# Substitutions in a minibinder against a Bacillota NUDIX hydrolase

The binder covered a surface near the C-terminal end of a NUDIX hydrolase from Bacillota: one face of a helix and the strand beside it. This surface offered mostly aromatic and aliphatic side chains, with glutamines among them.

Target sequence: MSRLEEKTVNIEKIFTGKVISLQVEDVELPNGKMSKREVIKHPGAVAVLAITDDEKIVMVEQYRKALEKTIVEIPAGKLEAGEDPEVCAKRELEEETGYDCKELEWLISFYTSPGFADEIIHLYIAKGLEKKENAASPDEDEFVNLLELTLEEAEQYIKKQKIYDAKTAYAIQYLQLQKVLKK

Starting binder, 69 residues: SILDRFDDYLSRNPGERPSADMYFFMMTNLLQAYDQAEARVAAGEDTPEVQRLIRRVRDLMRRLYDRMR

Folding the sequences together gives this model.
Amino acid sequence: MSRLEEKTVNIEKIFTGKVISLQVEDVELPNGKMSKREVIKHPGAVAVLAITDDEKIVMVEQYRKALEKTIVEIPAGKLEAGEDPEVCAKRELEEETGYDCKELEWLISFYTSPGFADEIIHLYIAKGLEKKENAASPDEDEFVNLLELTLEEAEQYIKKQKIYDAKTAYAIQYLQLQKVLKK
Amino acid sequence: SILDRFDDYLSRNPGERPSADMYFFMMTNLLQAYDQAEARVAAGEDTPEVQRLIRRVRDLMRRLYDRMR
Repeated sequence: MSRLEEKTVNIEKIFTGKVISLQVEDVELPNGKMSKREVIKHPGAVAVLAITDDEKIVMVEQYRKALEKTIVEIPAGKLEAGEDPEVCAKRELEEETGYDCKELEWLISFYTSPGFADEIIHLYIAKGLEKKENAASPDEDEFVNLLELTLEEAEQYIKKQKIYDAKTAYAIQYLQLQKVLKK
Repeated sequence: SILDRFDDYLSRNPGERPSADMYFFMMTNLLQAYDQAEARVAAGEDTPEVQRLIRRVRDLMRRLYDRMR
């Protein structure tokens, strides 16, 4: 009986950074042959689809060095060690937007690039937004502009490639779906 | 048709949660089909066939979404 599992025989650590690490694993394939796998380890992240009472989507605009582009995204941030994703989602929402929320619901979790990385994103929807007095601020090296978009505006941003990442596209698609299903 | 393929997929794999990539692919196609059918109605083609198409696409969307929850 054959399994798809690839058993790790050896790990060579190549780089350990502040966010990611890279390792090369010697693996035994299901057919018994050896191969190498380049694996990026990531702490995981949350993203928040935050909806205002007047049904606008809270967005951030920031430069993404890996893309060499400024794009518009839903608020997102990395998990801290041992942090529960729901706690992280509330914290990141506050830090990036200044909002607290009355309702927070998990929508989906997904791996972003499972062919070489274990980065997972936990997507939440937040409603009942309130500006929080003395809200925690973003990290010193994070510079973002806040936007609030209607669903129609967000759809245009996708067409113009101003919104250009998967988690934000998924969140917009979720809103499009909810609009269809309510009819 | 692609709707038949999606229907087959959902029917043959009851209770199975699609991958995020599969979900995104299917839902993108379903939303496009829904928008196109609604545009036909808005242009005056409000026929039983177009209405059946709209209902079918909405049903597929609901079934697909329920799999991910």

All structures and effects on binding described here were computed, and none was measured in a laboratory. Each trial altered the running best, initially the starting design. Substitutions always refer to the binder, and residues numbered above 100 belong to the target.

## Trial 1: R58Q/R62W

In binder helix 3, R58 lay against target V180 and hydrogen-bonded to the K183 backbone, while R62 touched L181. R58Q/R62W was predicted to hurt binding badly. The variant could not be placed reliably on the target, perhaps because the end of the target helix suited long, flexible, positive side chains.

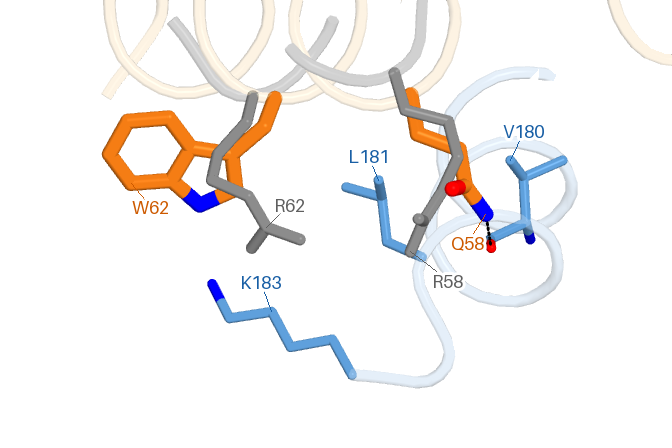
R58Q/R62W near V180, L181 and K183, with old side chains gray, new ones orange and target residues blue. Dashes in these pictures mark polar contacts in a single prediction; only those that persist from model to model count as bonds in the text.

## Trial 2: M27V/R62M

M27, in binder helix 2, rested on Q173 and L177, and R62 on L181. Against the running best, M27V/R62M was predicted to make a poorer binder. M62 kept L181, but V27 reached only Q173, and binder L31 lost Q173. New hydrogen bonds elsewhere did not compensate, suggesting that methionine's reach to L177 mattered.

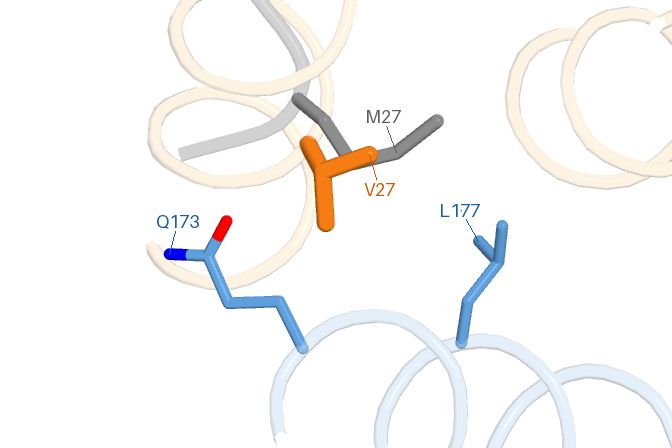
M27V beside target Q173 and L177.

## Trial 3: F24L/Y34R

In helix 2, F24 nestled against A169, Y170 and Q173, and Y34 covered V180. The computed binding verdict on F24L/Y34R: greatly worsened. No dependable bound arrangement emerged. Removing both rings probably sacrificed broad surfaces that fitted the target helix.

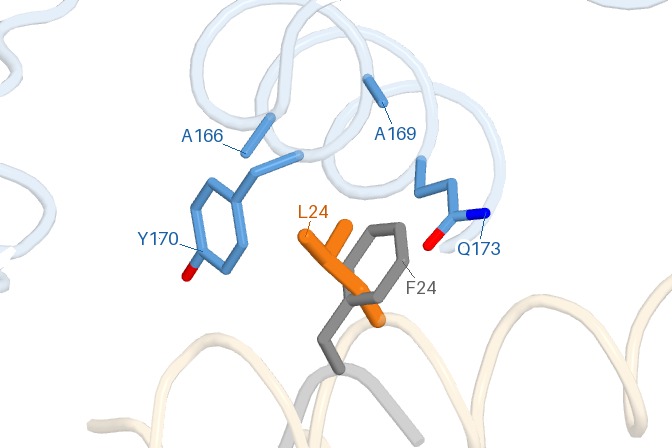
F24L among target A166, A169, Y170 and Q173.

## Trial 4: E38Q/Y65Q

E38 in helix 2 only grazed K183, whereas Y65 in helix 3 leaned on Y174 and L177. For the E38Q/Y65Q variant, modelled binding was weaker than that of the running best. Its position was uncertain, but glutamine was plausibly a poor replacement for a ring on this hydrophobic patch.

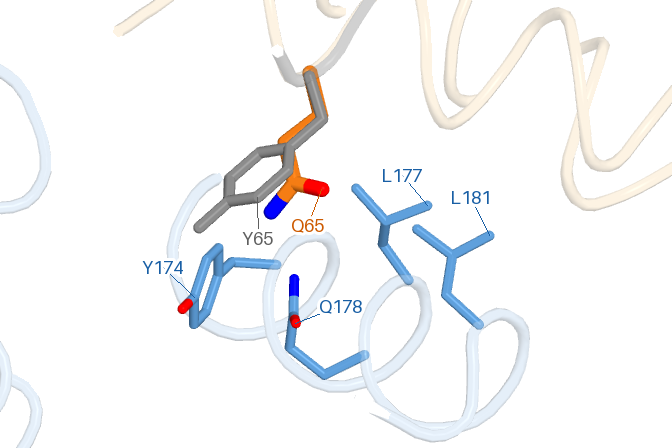
Y65Q with target Y174, L177, Q178 and L181.

## Trial 5: Y23F/R58Y

Y23 in helix 2 touched Y170, and R58 engaged V180 and the K183 backbone. The computed read on Y23F/R58Y: probably a loss in affinity. No trustworthy contacts were available to explain it. Chemically, position 23 lost a hydroxyl, and position 58 traded a flexible, charged donor for a rigid ring.

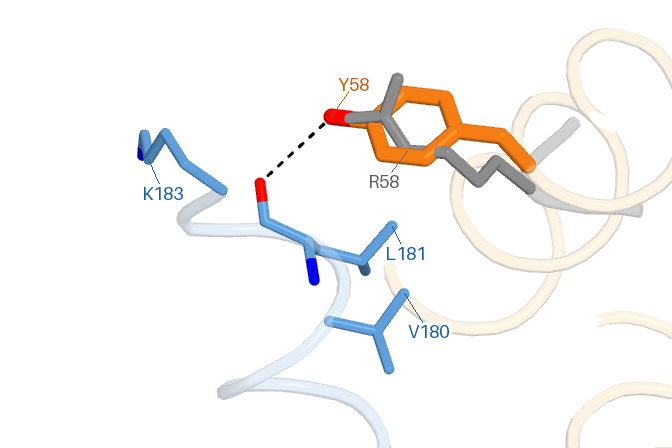
R58Y near target V180, L181 and K183.

## Trial 6: A20Y/M27H

A20, early in helix 2, touched F110 on the target strand, while M27 met Q173 and L177. A20Y/M27H hurt predicted binding severely, and the binder found no convincing placement. Histidine, polar and rigid, may have fitted poorly against L177, although its effect could not be separated from the tyrosine's.

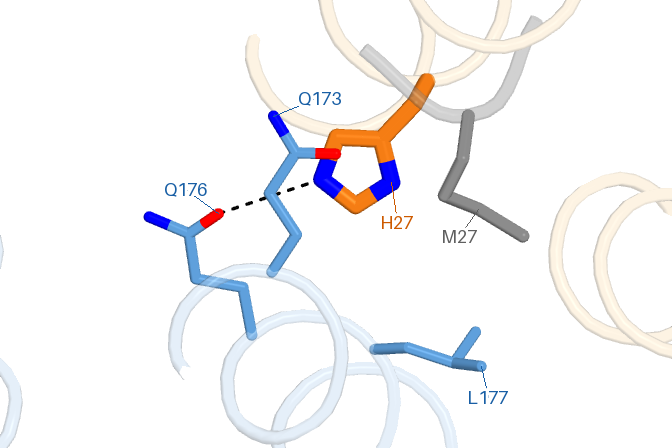
M27H beside target Q173, Q176 and L177.

## Trial 7: Y23F/R58Q

Y23 sat against Y170, and R58 reached V180 and the K183 backbone. Compared with the running best, Y23F/R58Q was predicted to leave a far poorer binder, with an unresolved interface. Every replacement of R58 had accompanied a loss, which pointed to a role for arginine without isolating it.

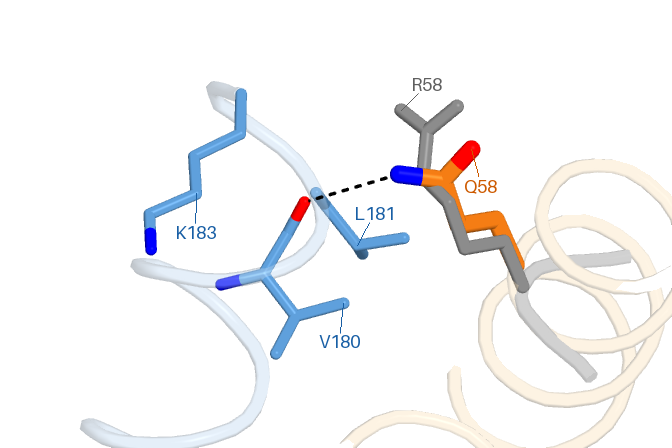
R58Q with target V180, L181 and K183.

## Trial 8: L31F/Y34M

Along helix 2, L31 contacted Q173 and Q176, and Y34 contacted V180. The predicted verdict on L31F/Y34M: binding much worsened. The complex could not be modelled with confidence. Phenylalanine may have crowded the target helix, or methionine may have covered V180 less well.

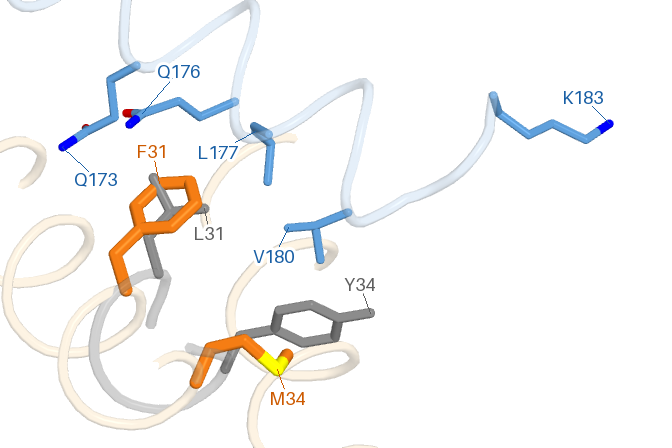
L31F/Y34M along target Q173, Q176, L177, V180 and K183.

## Trial 9: Y23S/M61A

Y23 rested on Y170, and M61 in helix 3 on L177 and V180. The Y23S/M61A variant's predicted binding was far stronger, and it became the running best.

S23 kept contact with Y170 and added a hydrogen bond to it, while A61 retained only L177. Elsewhere, binder R17 hydrogen-bonded to the L107 backbone, A20 reached I108, and M27 reached Y170. Trimming two bulky side chains probably let the binder settle more closely, though neither substitution could be credited alone.

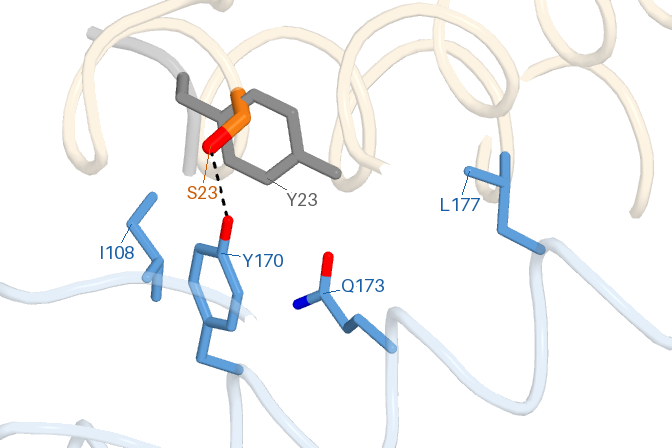
Y23S among target I108, Y170, Q173 and L177.

## Trial 10: A20V/M68W

With S23 and A61 carried forward, A20 touched I108 and F110, and M68 in helix 3 touched Y170 and Y174. The read from the prediction for A20V/M68W: probably a large loss in affinity.

V20 added Y170. W68 met L107, Y174 and L177 and hydrogen-bonded to Y170, while binder Y65 lost L177. The added contacts did not explain the decline, though tryptophan may have displaced better packing.

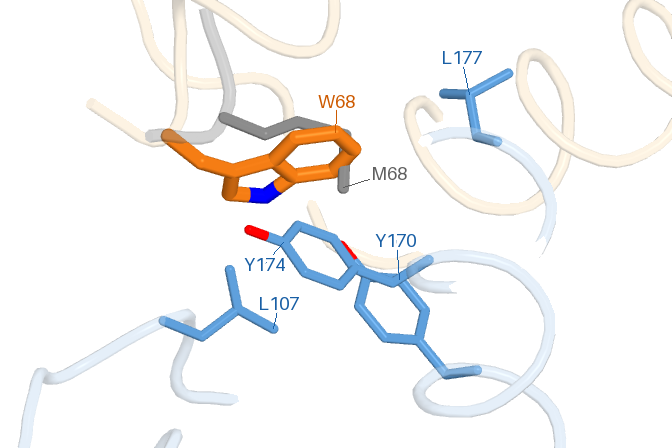
M68W with target L107, Y170, Y174 and L177.

## Trial 11: S23V/T28Y

In helix 2, S23 hydrogen-bonded to Y170 and T28 to Q173. S23V/T28Y was expected to hurt binding greatly. V23 touched I108 and Y170 without the hydrogen bond, Y28 scarcely reached Q173, and binder F24, L64 and M68 lost contacts. The small hydroxyl side chains apparently offered a geometry that their replacements could not.

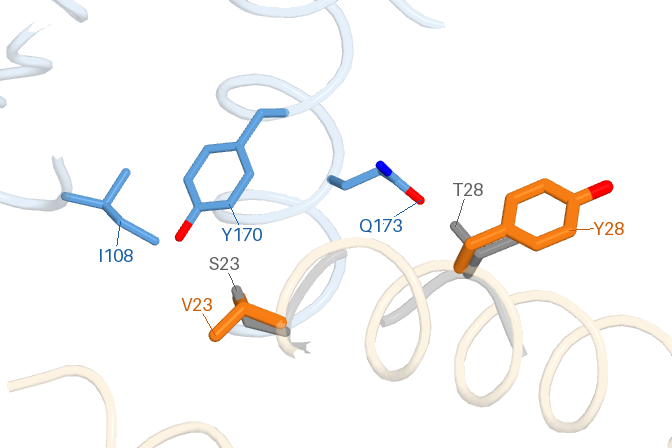
S23V/T28Y near target I108, Y170 and Q173.

## Trial 12: P18G/T28Q

P18, in a binder loop, brushed I108, and T28 hydrogen-bonded to Q173. Against the running best, P18G/T28Q was predicted to give a much poorer binder. G18 made no lasting contact, and Q28 only skimmed Q173. Polarity alone seemed insufficient at position 28, although glycine might also have loosened the loop.

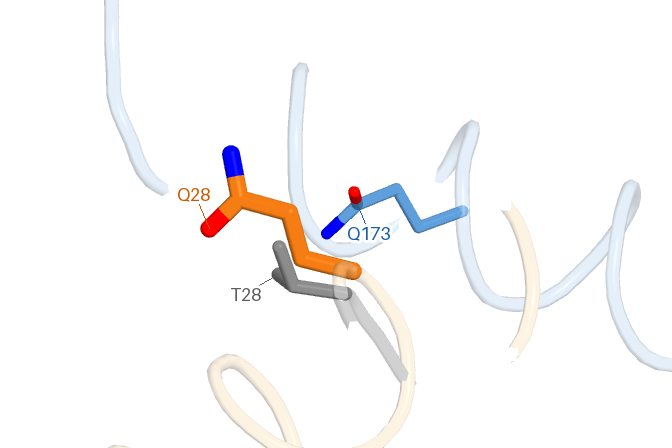
T28Q beside target Q173.

## Trial 13: M27Q/L31V

M27 now spanned Y170, Q173, Y174 and L177, with L31 against Q173 and Q176. The modelled binding verdict on M27Q/L31V: sharply worsened. No reliable complex resulted. A polar amide and a shorter, β-branched side chain probably weakened the hydrophobic centre of the interface.

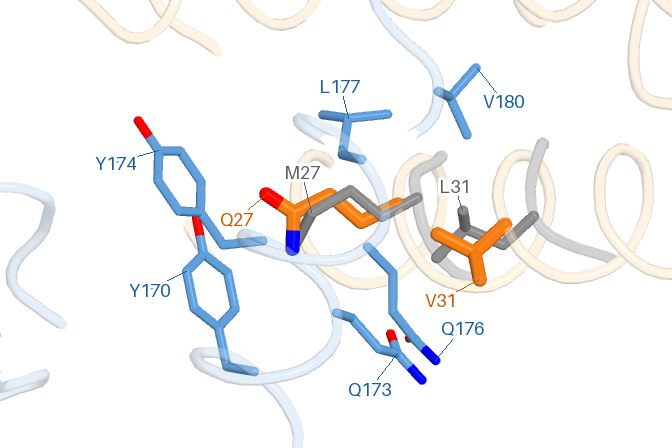
M27Q/L31V along target Y170, Q173, Y174, Q176, L177 and V180.

## Trial 14: A61I/M68R

A61 lay against L177, and M68 against Y170 and Y174. For A61I/M68R, computed binding was far weaker than that of the running best, and the placement was doubtful. Isoleucine may have restored unwelcome bulk, while arginine may have brought charge into a largely nonpolar site.

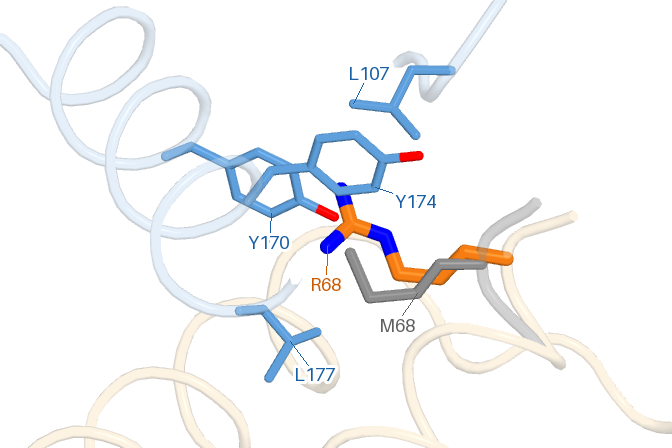
M68R near target L107, Y170, Y174 and L177, with the variant laid onto the earlier design's pose.

## Trial 15: M27T/R62N

M27 covered Y170, Q173, Y174 and L177, and R62 met L181. The computed read on M27T/R62N: probably a steep drop in affinity. The binding mode was unclear, but both replacements were short and polar, and likely lacked the reach of the originals.

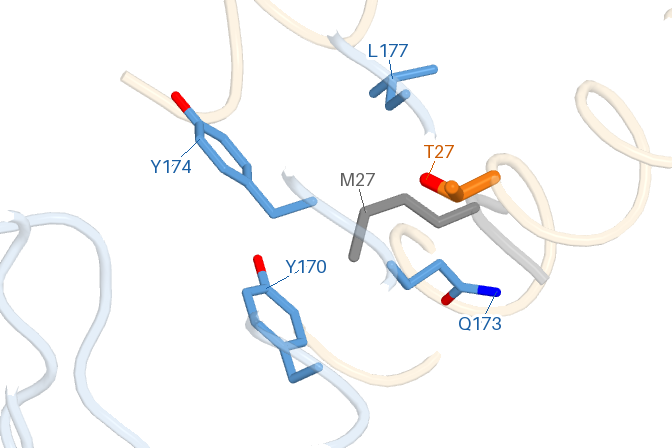
M27T among target Y170, Q173, Y174 and L177.

## Trial 16: R5E/A20W

R5 in helix 1 had no consistent target contact, while A20 touched I108 and F110. R5E/A20W was predicted to help binding, and both substitutions joined the running best.

E5 also made no lasting contact, whereas W20 kept the strand contacts and added A166 and Y170. The indole, bridging strand and helix, was the likelier contributor, though a charge effect remained possible. Tyrosine and valine had appeared here in poorer variants, but each alongside another interface substitution.

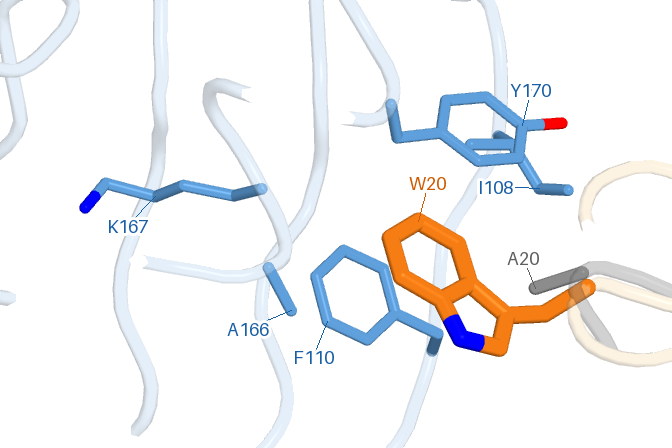
A20W among target I108, F110, A166, K167 and Y170.

## Trial 17: M27E/R62V

M27 still lay across Y170, Q173, Y174 and L177, and R62 against L181. Relative to the running best, M27E/R62V was predicted to make a far poorer binder.

Both replacements kept those neighbours, and E27 even hydrogen-bonded to Q173. Burying a carboxylate probably cost more than that bond returned. Binder R58 also lost its packing against V180 and its hydrogen bond to the L181 backbone.

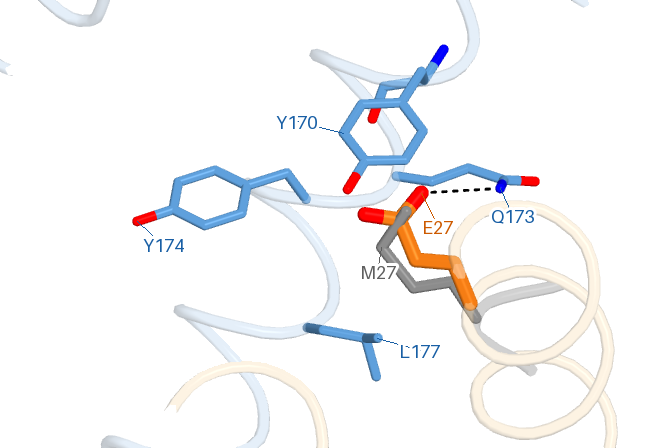
M27E with target Y170, Q173, Y174 and L177.

## The final design: R5E/A20W/Y23S/M61A

The best design overall came from trial 16, and its predicted binding was far better than that of the start.

Final sequence: SILDEFDDYLSRNPGERPSWDMSFFMMTNLLQAYDQAEARVAAGEDTPEVQRLIRRVRDLARRLYDRMR

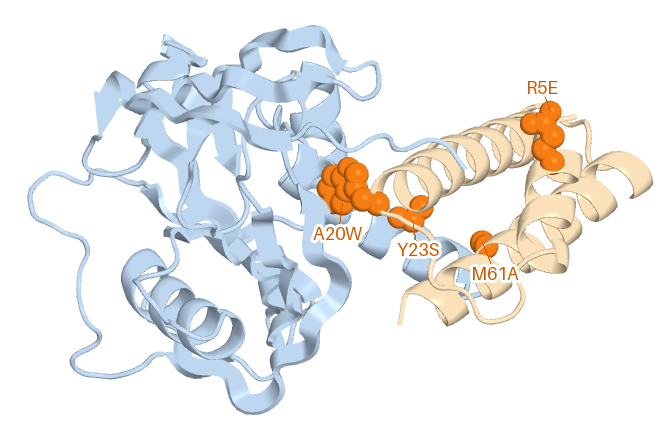
The whole final complex, with the target pale blue, the binder pale orange and side chains that differ from the start as orange spheres.

## What the target wanted from a binder

The predictions favored a hydrophobic centre, with the long, uncharged M27 across target Y170, Q173, Y174 and L177, flanked by F24 and L31. They favored a large aromatic, W20, between strand and helix, and small hydroxyl side chains, S23 and T28, bonded to Y170 and Q173. R17 secured the strand backbone, and Y34 covered V180.

On helix 3, the favored arrangement combined a small A61 with Y65 and M68 against the target's tyrosines, and R58 and R62 at the end of the target helix. Because substitutions came in pairs, these individual preferences remained inferences.

The predictions argued against short, polar or charged residues at position 27, against giving up the hydrogen bonds at 23, 28 and 58 or the rings at 24, 34 and 65, and against extra bulk at 31, 61 and 68.